Biochemist: The target is a lipocalin-like domain-containing protein from Capnocytophaga canimorsus: MNKLTVFIFVLLLGCQKLPSVQKTDLLGVWQLEAIRVGGKAINLSGKPMDLGNCLSQATLTFKENNVKITAYPTAYDCEDSEVIENELPYEIKKNEIILAGKKVHKIIKGKLVMETQRDGLTYLTIYKKVSS

The starting binder is a nanobody, numbered sequentially rather than by an antibody scheme: QVQLVESGGGLVQAGGSLRLSCAASRSTFSKYTMGWYRQAPGKQRELVADISTSGSTNYADSVKGRFTIARDNAKNTAYLQMNSLKPEDTAVYYCNAEFVGISLAELWGQGTQVTVSS

Here is the predicted structure of the unmutated complex.
């Protein structure tokens, strides 16, 4: 079990109290860094040699009142990819960032993190901040 | 660009049935969780049913036993069979396609009106 897996596992047990989210820490661009399903990382490389996975190019861009997503879920290379672009409101409630009234995110040690349950599996989605 | 087109809405008497269809314009349909949401005037949009890429289904309690969601990946189409309709089911029904695990990586149709008269 690597350090990232151990770190995420500890946080899932709920032993850590999270501080309130400040809008100034949220504003900017966040890039998809990892998706873990049942504790296993999904390959997110968008390198040319990994032509089947443009997921690593997905971003969340937080603005004053809205968040924009850009994602490329289906292309071998990102130039000819089907593009999903959405811009929807968000809300900050204490340590939670709620996108479009339903997708709860938290900031955990500088990463933007979402947990989703589907088909008995836990999806853990992790974004890193790449600009303010 | 992937587009979702709903059809099959309309006016029906209480106790009747309707079948909604949601056709996707691209072959990537099989990679999405497909869902139906509804919104009545003055109310928030709510999940009615969804179906995962593996075929696992979820239903709102208010529709369990009356509605059935299905998908046909060969036709890039999701279906909502609505039986035993009630006036309370009156709403605009929206198709949704979501790439699980990516925030807001989803597509919405324009909606189709379902009206159930008593």
């Amino acid at each position: 079990m690597n350090k990232l897996t151990v770190f995420i596992f500890v946080l899932l047990l709920g032993c850590q109290k999270l501080p309130s989210v400040q809008k100034t820490d949220l504003l900017g661009v966040w890039q998809l860094e990892a998706i873990r399903v049942g504790g296993k990382a999904i390959n997110l490389s968008g390198k040319p040699m990994d032509l089947g996975n443009c997921l690593s190019q997905a971003t969340l861009t937080f603005k004053e009142n809205n968040v924009k997503i850009t994602a490329y879920p289906t292309a071998y290379d990102c130039e000819d990819s089907e593009v999903i672009e959405n811009e929807l409101p968000y809300e900050i409630k204490k340590n939670e960032i709620i996108l479009a009234g339903k997708k709860v995110h938290k900031i955990i040690k500088g990463k933007l993190v979402m947990e989703t349950q589907r088909d008995g599996l836990t999806y853990l989605t992790i974004y890193k901040k790449v600009s303010s | 660009q992937v587009q979702l087109v709903e059809s099959g809405g309309g006016l029906v008497q209480a106790g009747g049935s309707l079948r909604l269809s949601c056709a996707a314009s691209r072959s990537t349909f099989s990679k999405y969780t497909m869902g139906w949401y509804r919104q009545a005037p003055g109310k928030q949009r709510e999940l009615v049913a969804d179906i995962s890429t593996s075929g696992s289904t979820n239903y709102a309690d208010s529709v369990k036993g009356r509605f059935t969601i299905a998908r046909d990946n060969a036709k890039n189409t999701a279906y909502l069979q609505m039986n035993s309709l009630k006036p309370e089911d009156t709403a605009v029904y929206y198709c949704n396609a979501e790439f699980v695990g990516i925030s807001l990586a989803e597509l919405w149709g324009q909606g189709t009106q379902v009206t159930v008269s008593s």

Where does it sit?

Structural biologist: Its CDR3 lies against target strands bearing hydrophobic residues such as I69, I84, L88 and L99, beside the charged K102 and K103. CDR1 meets target T74 and E82, while CDR2 meets target R118 and D119. All structures and outcomes here are predicted, not measured, and real binding may differ.

Biochemist: In the first round, do S54N and S103V weaken or strengthen the binder's grip?

Structural biologist: They greatly weaken the predicted grip. Originally, binder S54 hydrogen-bonds to target D119, and binder S103 to target H105 and Y127. The variant cannot be placed reliably, so there are no new contacts to explain the loss.

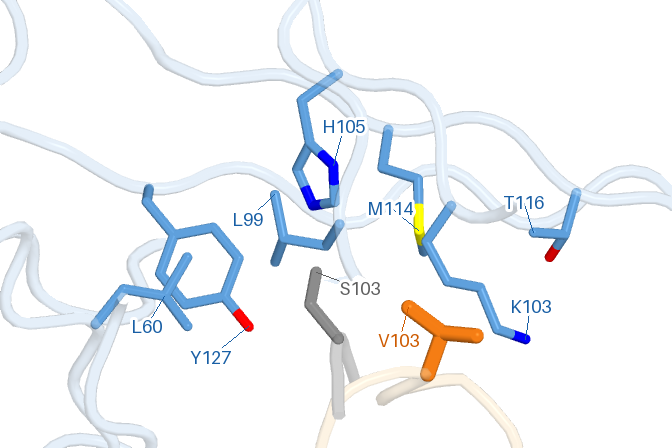
S103V, with the old side chain gray, the new one orange, and target residues including L60, H105 and Y127 blue. Dashes in these pictures mark polar contacts in a single prediction; the description keeps to bonds found in a majority of the models.

Biochemist: True or false: V100I with L104Q is predicted to bind less tightly than the parent sequence.

Structural biologist: False; predicted binding is roughly equal, so neither is kept. Binder I100 reaches target T116 and R118 as well as Y123. Binder Q104 gives up packing on target I69 but hydrogen-bonds to the target's L99 backbone. These changes may offset each other.

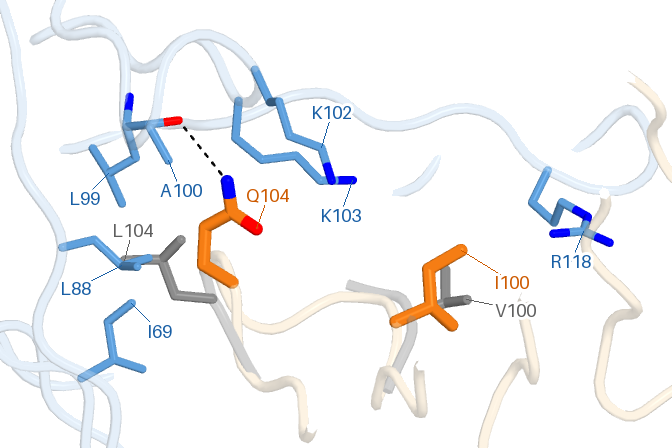
L104Q and V100I with target I69, L88, L99 and R118.

Biochemist: Is the interaction likely to be reinforced by T33N, S54G and S103R?

Structural biologist: No, it is likely to be severely undermined. Glycine removes the hydroxyl that bonded to target D119, and arginine brings positive charge near target K103. With no trustworthy pose and simultaneous mutations, the cause stays uncertain.

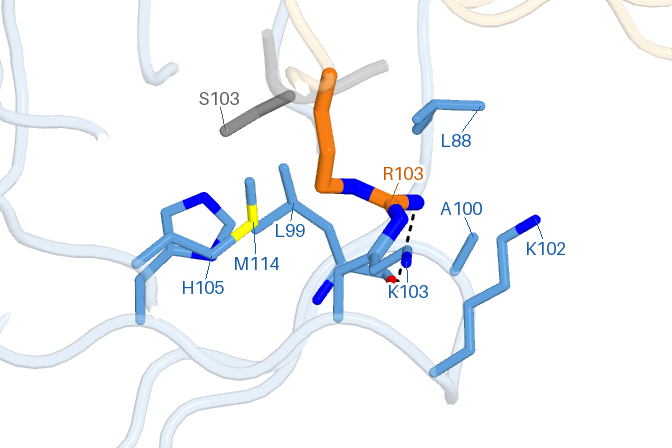
S103R with target L99, K102, K103 and H105.

Biochemist: What do D50E and S103W do to the strength of the complex?

Structural biologist: They are expected to weaken it greatly. Binder D50 forms a salt bridge with target R118, and binder S103 fits against target L60. Larger side chains might disturb either arrangement, but this variant's placement is also too uncertain to tell.

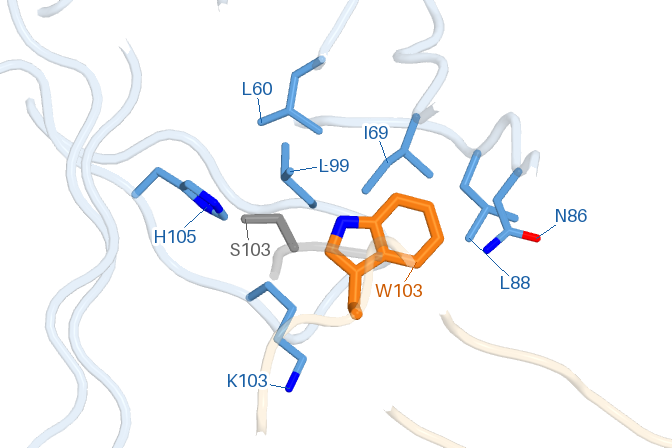
S103W, laid onto the earlier design's pose, with target L60, I69 and H105.

Biochemist: Judge R26L: does predicted binding drop?

Structural biologist: No, it climbs in the model, and the mutation enters the parent sequence. In CDR1, arginine only grazes target E82, whereas leucine packs against it. Binder V2 loses that glutamate, but binder S27 gains hydrogen bonds to it, suggesting a better seated loop.

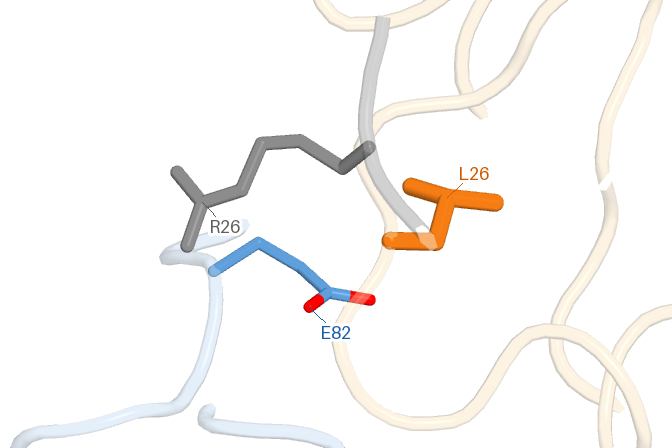
R26L with target E82.

Biochemist: Does G101L weaken or strengthen the grip?

Structural biologist: It strengthens the predicted grip and is kept. This CDR3 glycine offers a backbone hydrogen bond to target T125; leucine instead nestles against target I35, L51, L55 and Y123. Burying that hydrophobic surface probably outweighs the polar links lost elsewhere, from binder Y32 to target E82 and binder E98 to target K103.

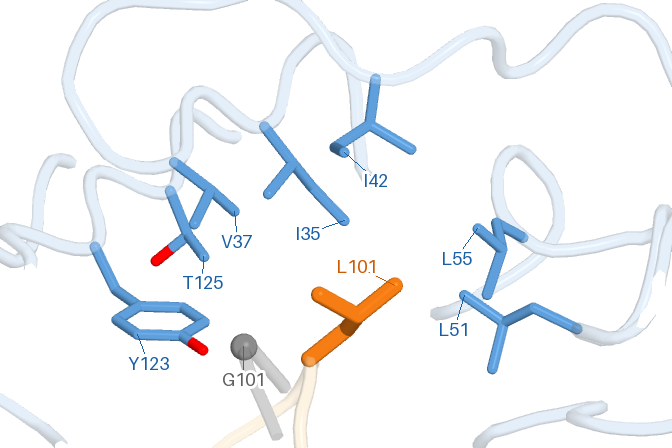
G101L with target I35, L51, L55 and Y123.

Biochemist: True or false: E106N is expected to bind less tightly than the parent sequence.

Structural biologist: True, predicted binding is weaker. In the current parent, binder E106 only brushes target I84 and N86, and asparagine adds a hydrogen bond to the latter. The contacts don't explain the decline, though losing negative charge near the target's lysines might.

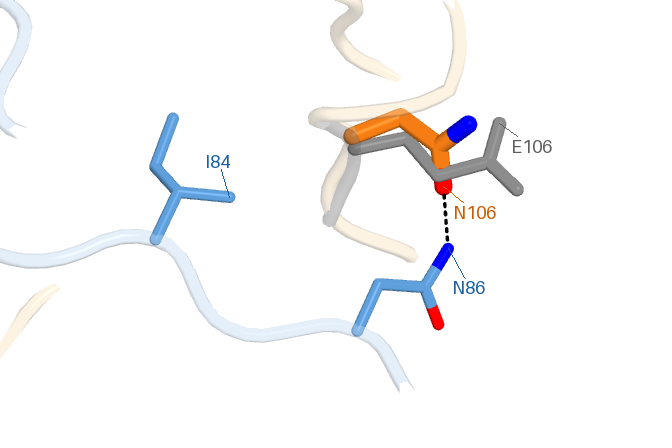
E106N with target I84 and N86.

Biochemist: Is L26D likely to reinforce the interaction?

Structural biologist: No, it likely undermines it badly. Neither side chain makes much contact here, but binder S27 loses its hydrogen bonds to target E82. Repulsion between the new aspartate and that glutamate could be displacing the loop.

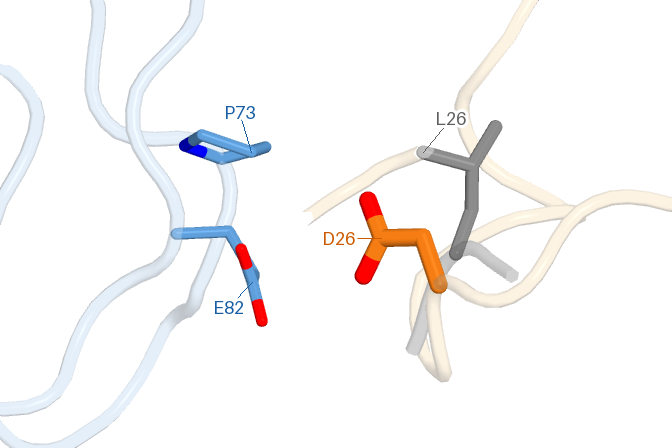
L26D with target P73 and E82.

Biochemist: What do S54Y and L104Y do to the complex?

Structural biologist: They weaken it sharply in the prediction. Binder position 54 loses its hydrogen bond to target D119. Binder Y104 bonds to the target's L99 backbone but leaves target I69. Q104 made a similar trade in a tolerated variant, so I suspect tyrosine's bulk or the CDR2 loss.

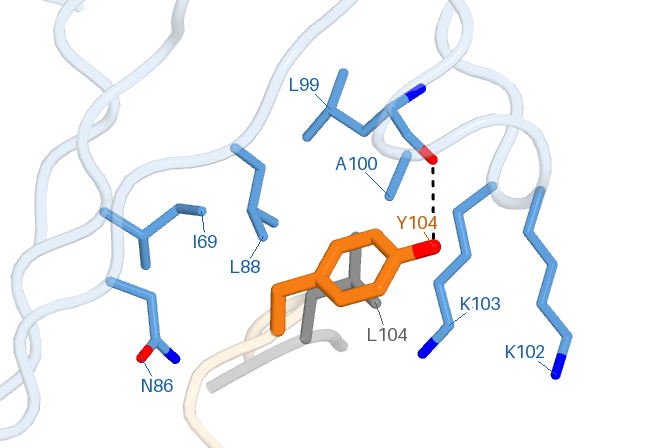
L104Y with target I69, N86, L88 and L99.

Biochemist: Judge S103W alone: does predicted binding drop?

Structural biologist: Yes, it drops in the model. Serine now rests against target M114, and tryptophan adds target K103, T116, R118 and Y123. However, binder S52 and S54 lose their hydrogen bonds to target D119, and binder V100 leaves target Y123. The large ring seems to gain contact at the expense of other residues.

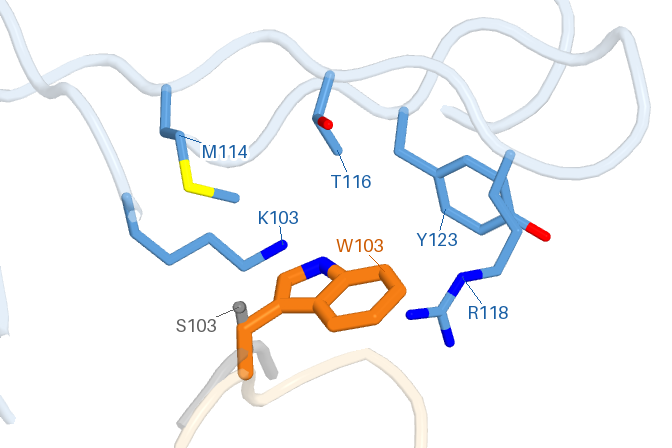
S103W with target K103, M114, T116, R118 and Y123.

Biochemist: Does Y32H loosen or tighten the grip?

Structural biologist: Neither; the predicted grip is essentially unchanged, and tyrosine stays. Histidine in CDR1 sits closer against target P73 and I84, while binder L104 loses touch with target A100, with no evident net benefit.

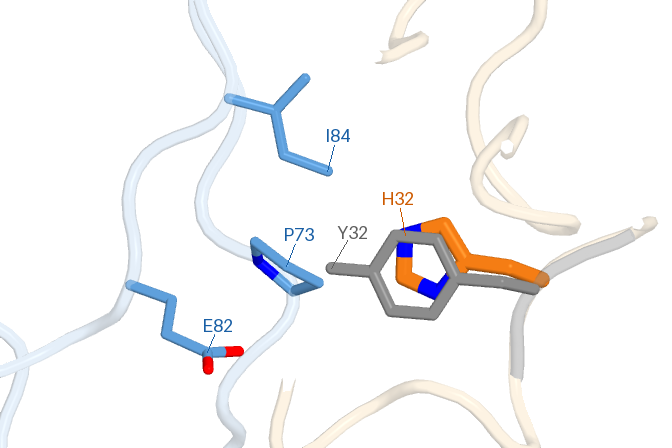
Y32H with target P73, E82 and I84.

Biochemist: True or false: S103P with L104P should bind less tightly than the parent sequence.

Structural biologist: False; it is predicted to bind more tightly, and both carry forward. Binder P103 adds packing on target K103 alongside M114. Binder P104 retains target I69, L99 and the backbone bond to N86. Binder Y37 now hydrogen-bonds to target K102, and binder E98 regains its salt bridge. The prolines may stiffen CDR3 in a suitable shape, though this round cannot separate them.

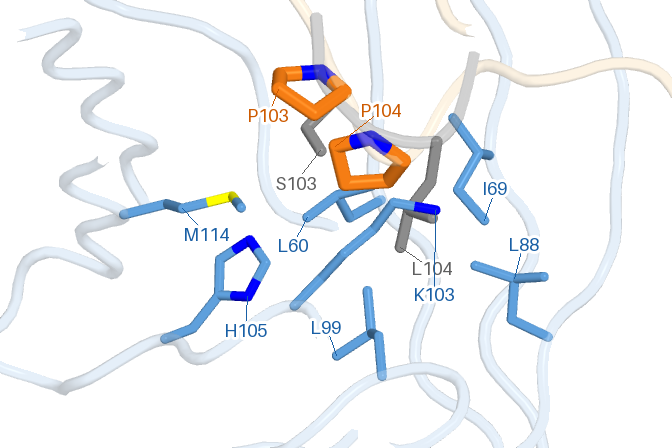
S103P and L104P with target I69, L99, K103 and M114.

Biochemist: Are S52A, V100Y and L107V likely to reinforce the interaction?

Structural biologist: Yes, it is likely reinforced, and all join the parent sequence. Binder A52 stays against target R118 but cannot hydrogen-bond to target D119. Binder Y100 and V107 keep their respective partners, target Y123 and I84. The benefit may be indirect, since hydrogen bonds appear from binder Y32 to target E82 and binder S56 to target R118.

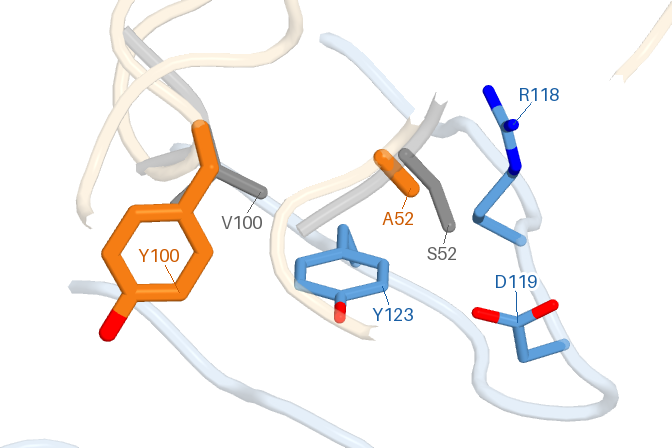
S52A and V100Y with target R118, D119 and Y123.

Biochemist: What do P103S and E106D do to the strength of the complex?

Structural biologist: They greatly reduce its computed strength. Serine loses the proline's backbone hydrogen bond to target K103, and the shorter acid switches its salt bridge from target K103 to K102. Binder Y100 and L101 also come away from target Y123 and I35, suggesting a wider CDR3 shift.

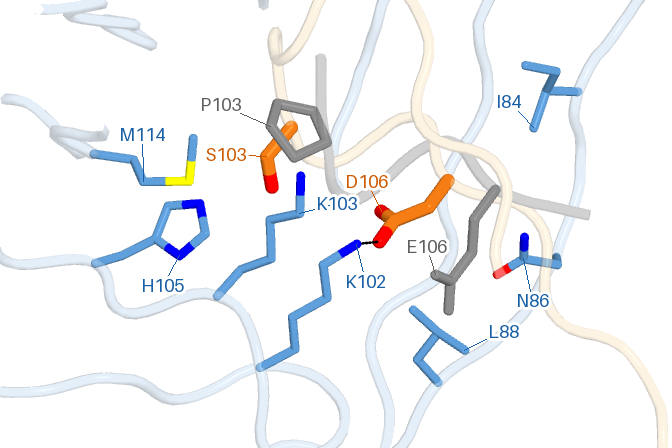
P103S and E106D with target N86, K102, K103 and M114.

Biochemist: Judge A52W with V107M: does predicted binding drop?

Structural biologist: Yes, a steep drop is predicted. Binder position 52 shifts from target R118 to D119, while methionine keeps valine's contact with target I84. Hydrogen bonds from binder S56 to target R118 and binder P103 to target K103 disappear. Either mutation could be responsible.

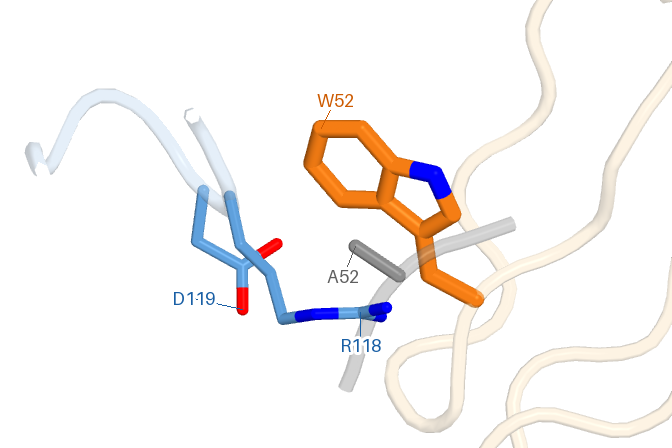
A52W with target R118 and D119.

Biochemist: Does A52W by itself weaken or strengthen the grip?

Structural biologist: It greatly weakens the predicted grip, even without V107M. Tryptophan lies against target R118 and Y123 this time, yet the same hydrogen bonds vanish. It is probably too bulky for the spot alanine occupies.

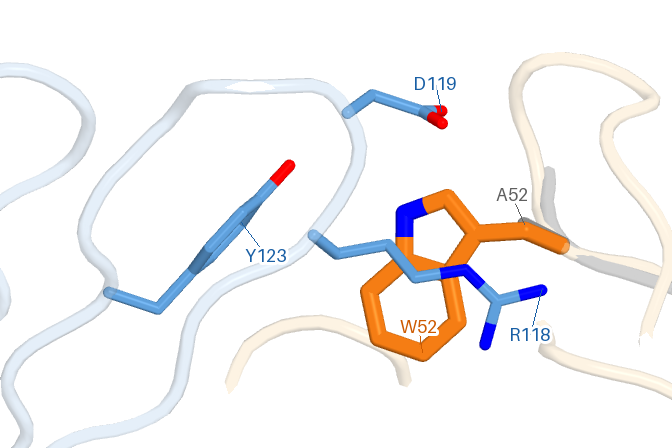
A52W with target R118, D119 and Y123.

Biochemist: True or false: L26R with P104F is predicted to bind less tightly than the parent sequence.

Structural biologist: True, modelled binding is weaker. Phenylalanine keeps proline's contacts and adds target L88, K102 and V104. Arginine, like leucine, hardly meets target E82, but binder V2 and the binder's S27 backbone let go of it. Since L26 beat arginine earlier, phenylalanine may not be at fault.

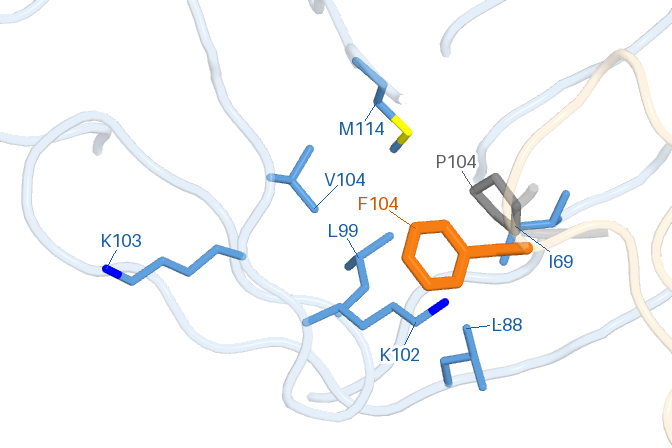
P104F with target I69, L88, L99 and M114.

Biochemist: Are T28F, K31I and Y100F likely to reinforce the interaction?

Structural biologist: No, they likely undermine it severely. Binder F28 and I31 turn glancing contacts into packing on target T74 and P73, and binder F100 stays on target Y123. But binder Y32 loses target P73 and its hydrogen bond to target E82, perhaps because CDR1 is crowded. No mutation is isolated here.

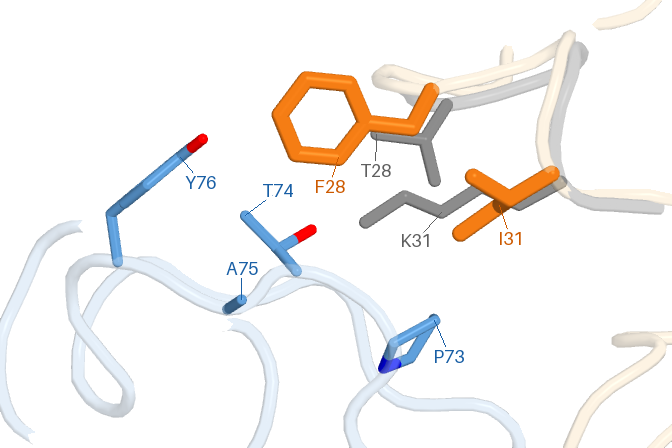
T28F and K31I with target P73, T74, A75 and Y76.

Biochemist: Which design comes out best?

Structural biologist: The one carrying R26L, S52A, V100Y, G101L, S103P, L104P and L107V, which has a confidently modelled interface and is predicted to bind far better than the start: QVQLVESGGGLVQAGGSLRLSCAASLSTFSKYTMGWYRQAPGKQRELVADIATSGSTNYADSVKGRFTIARDNAKNTAYLQMNSLKPEDTAVYYCNAEFYLIPPAEVWGQGTQVTVSS

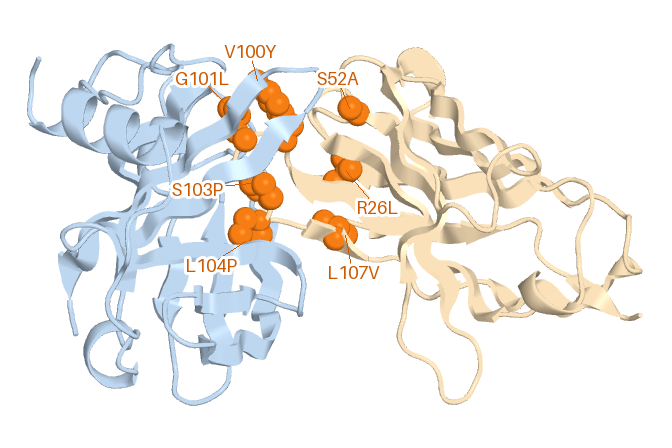
The final complex, with the target pale blue, the binder pale orange, and side chains that differ from the start as orange spheres.

Biochemist: So what does this target want from a binder?

Structural biologist: The predictions favor a hydrophobic CDR3 with polar anchors around it. Binder L101, against target I35, has the clearest individual support in that loop. Binder P103 and P104 are favored as a pair against target I69, L99, K103 and M114. Aromatic binder F99 and Y100 cover target L55, P73 and Y123, and binder V107 covers target I84.

Around that core, they favor glutamates at binder 98 and 106 for target K103. Target R118 and D119 suit a compact CDR2, with acidic D50, small A52 and hydroxyls at S54 and S56. Target E82 suits hydrogen bonds from binder S27 and Y32, with leucine rather than a charged residue at binder 26.

They disfavor tryptophan at binder 52 or 103 and asparagine at 106. Extra packing by one side chain is a poor guide when it dislodges the hydrogen bonds around target R118 and D119.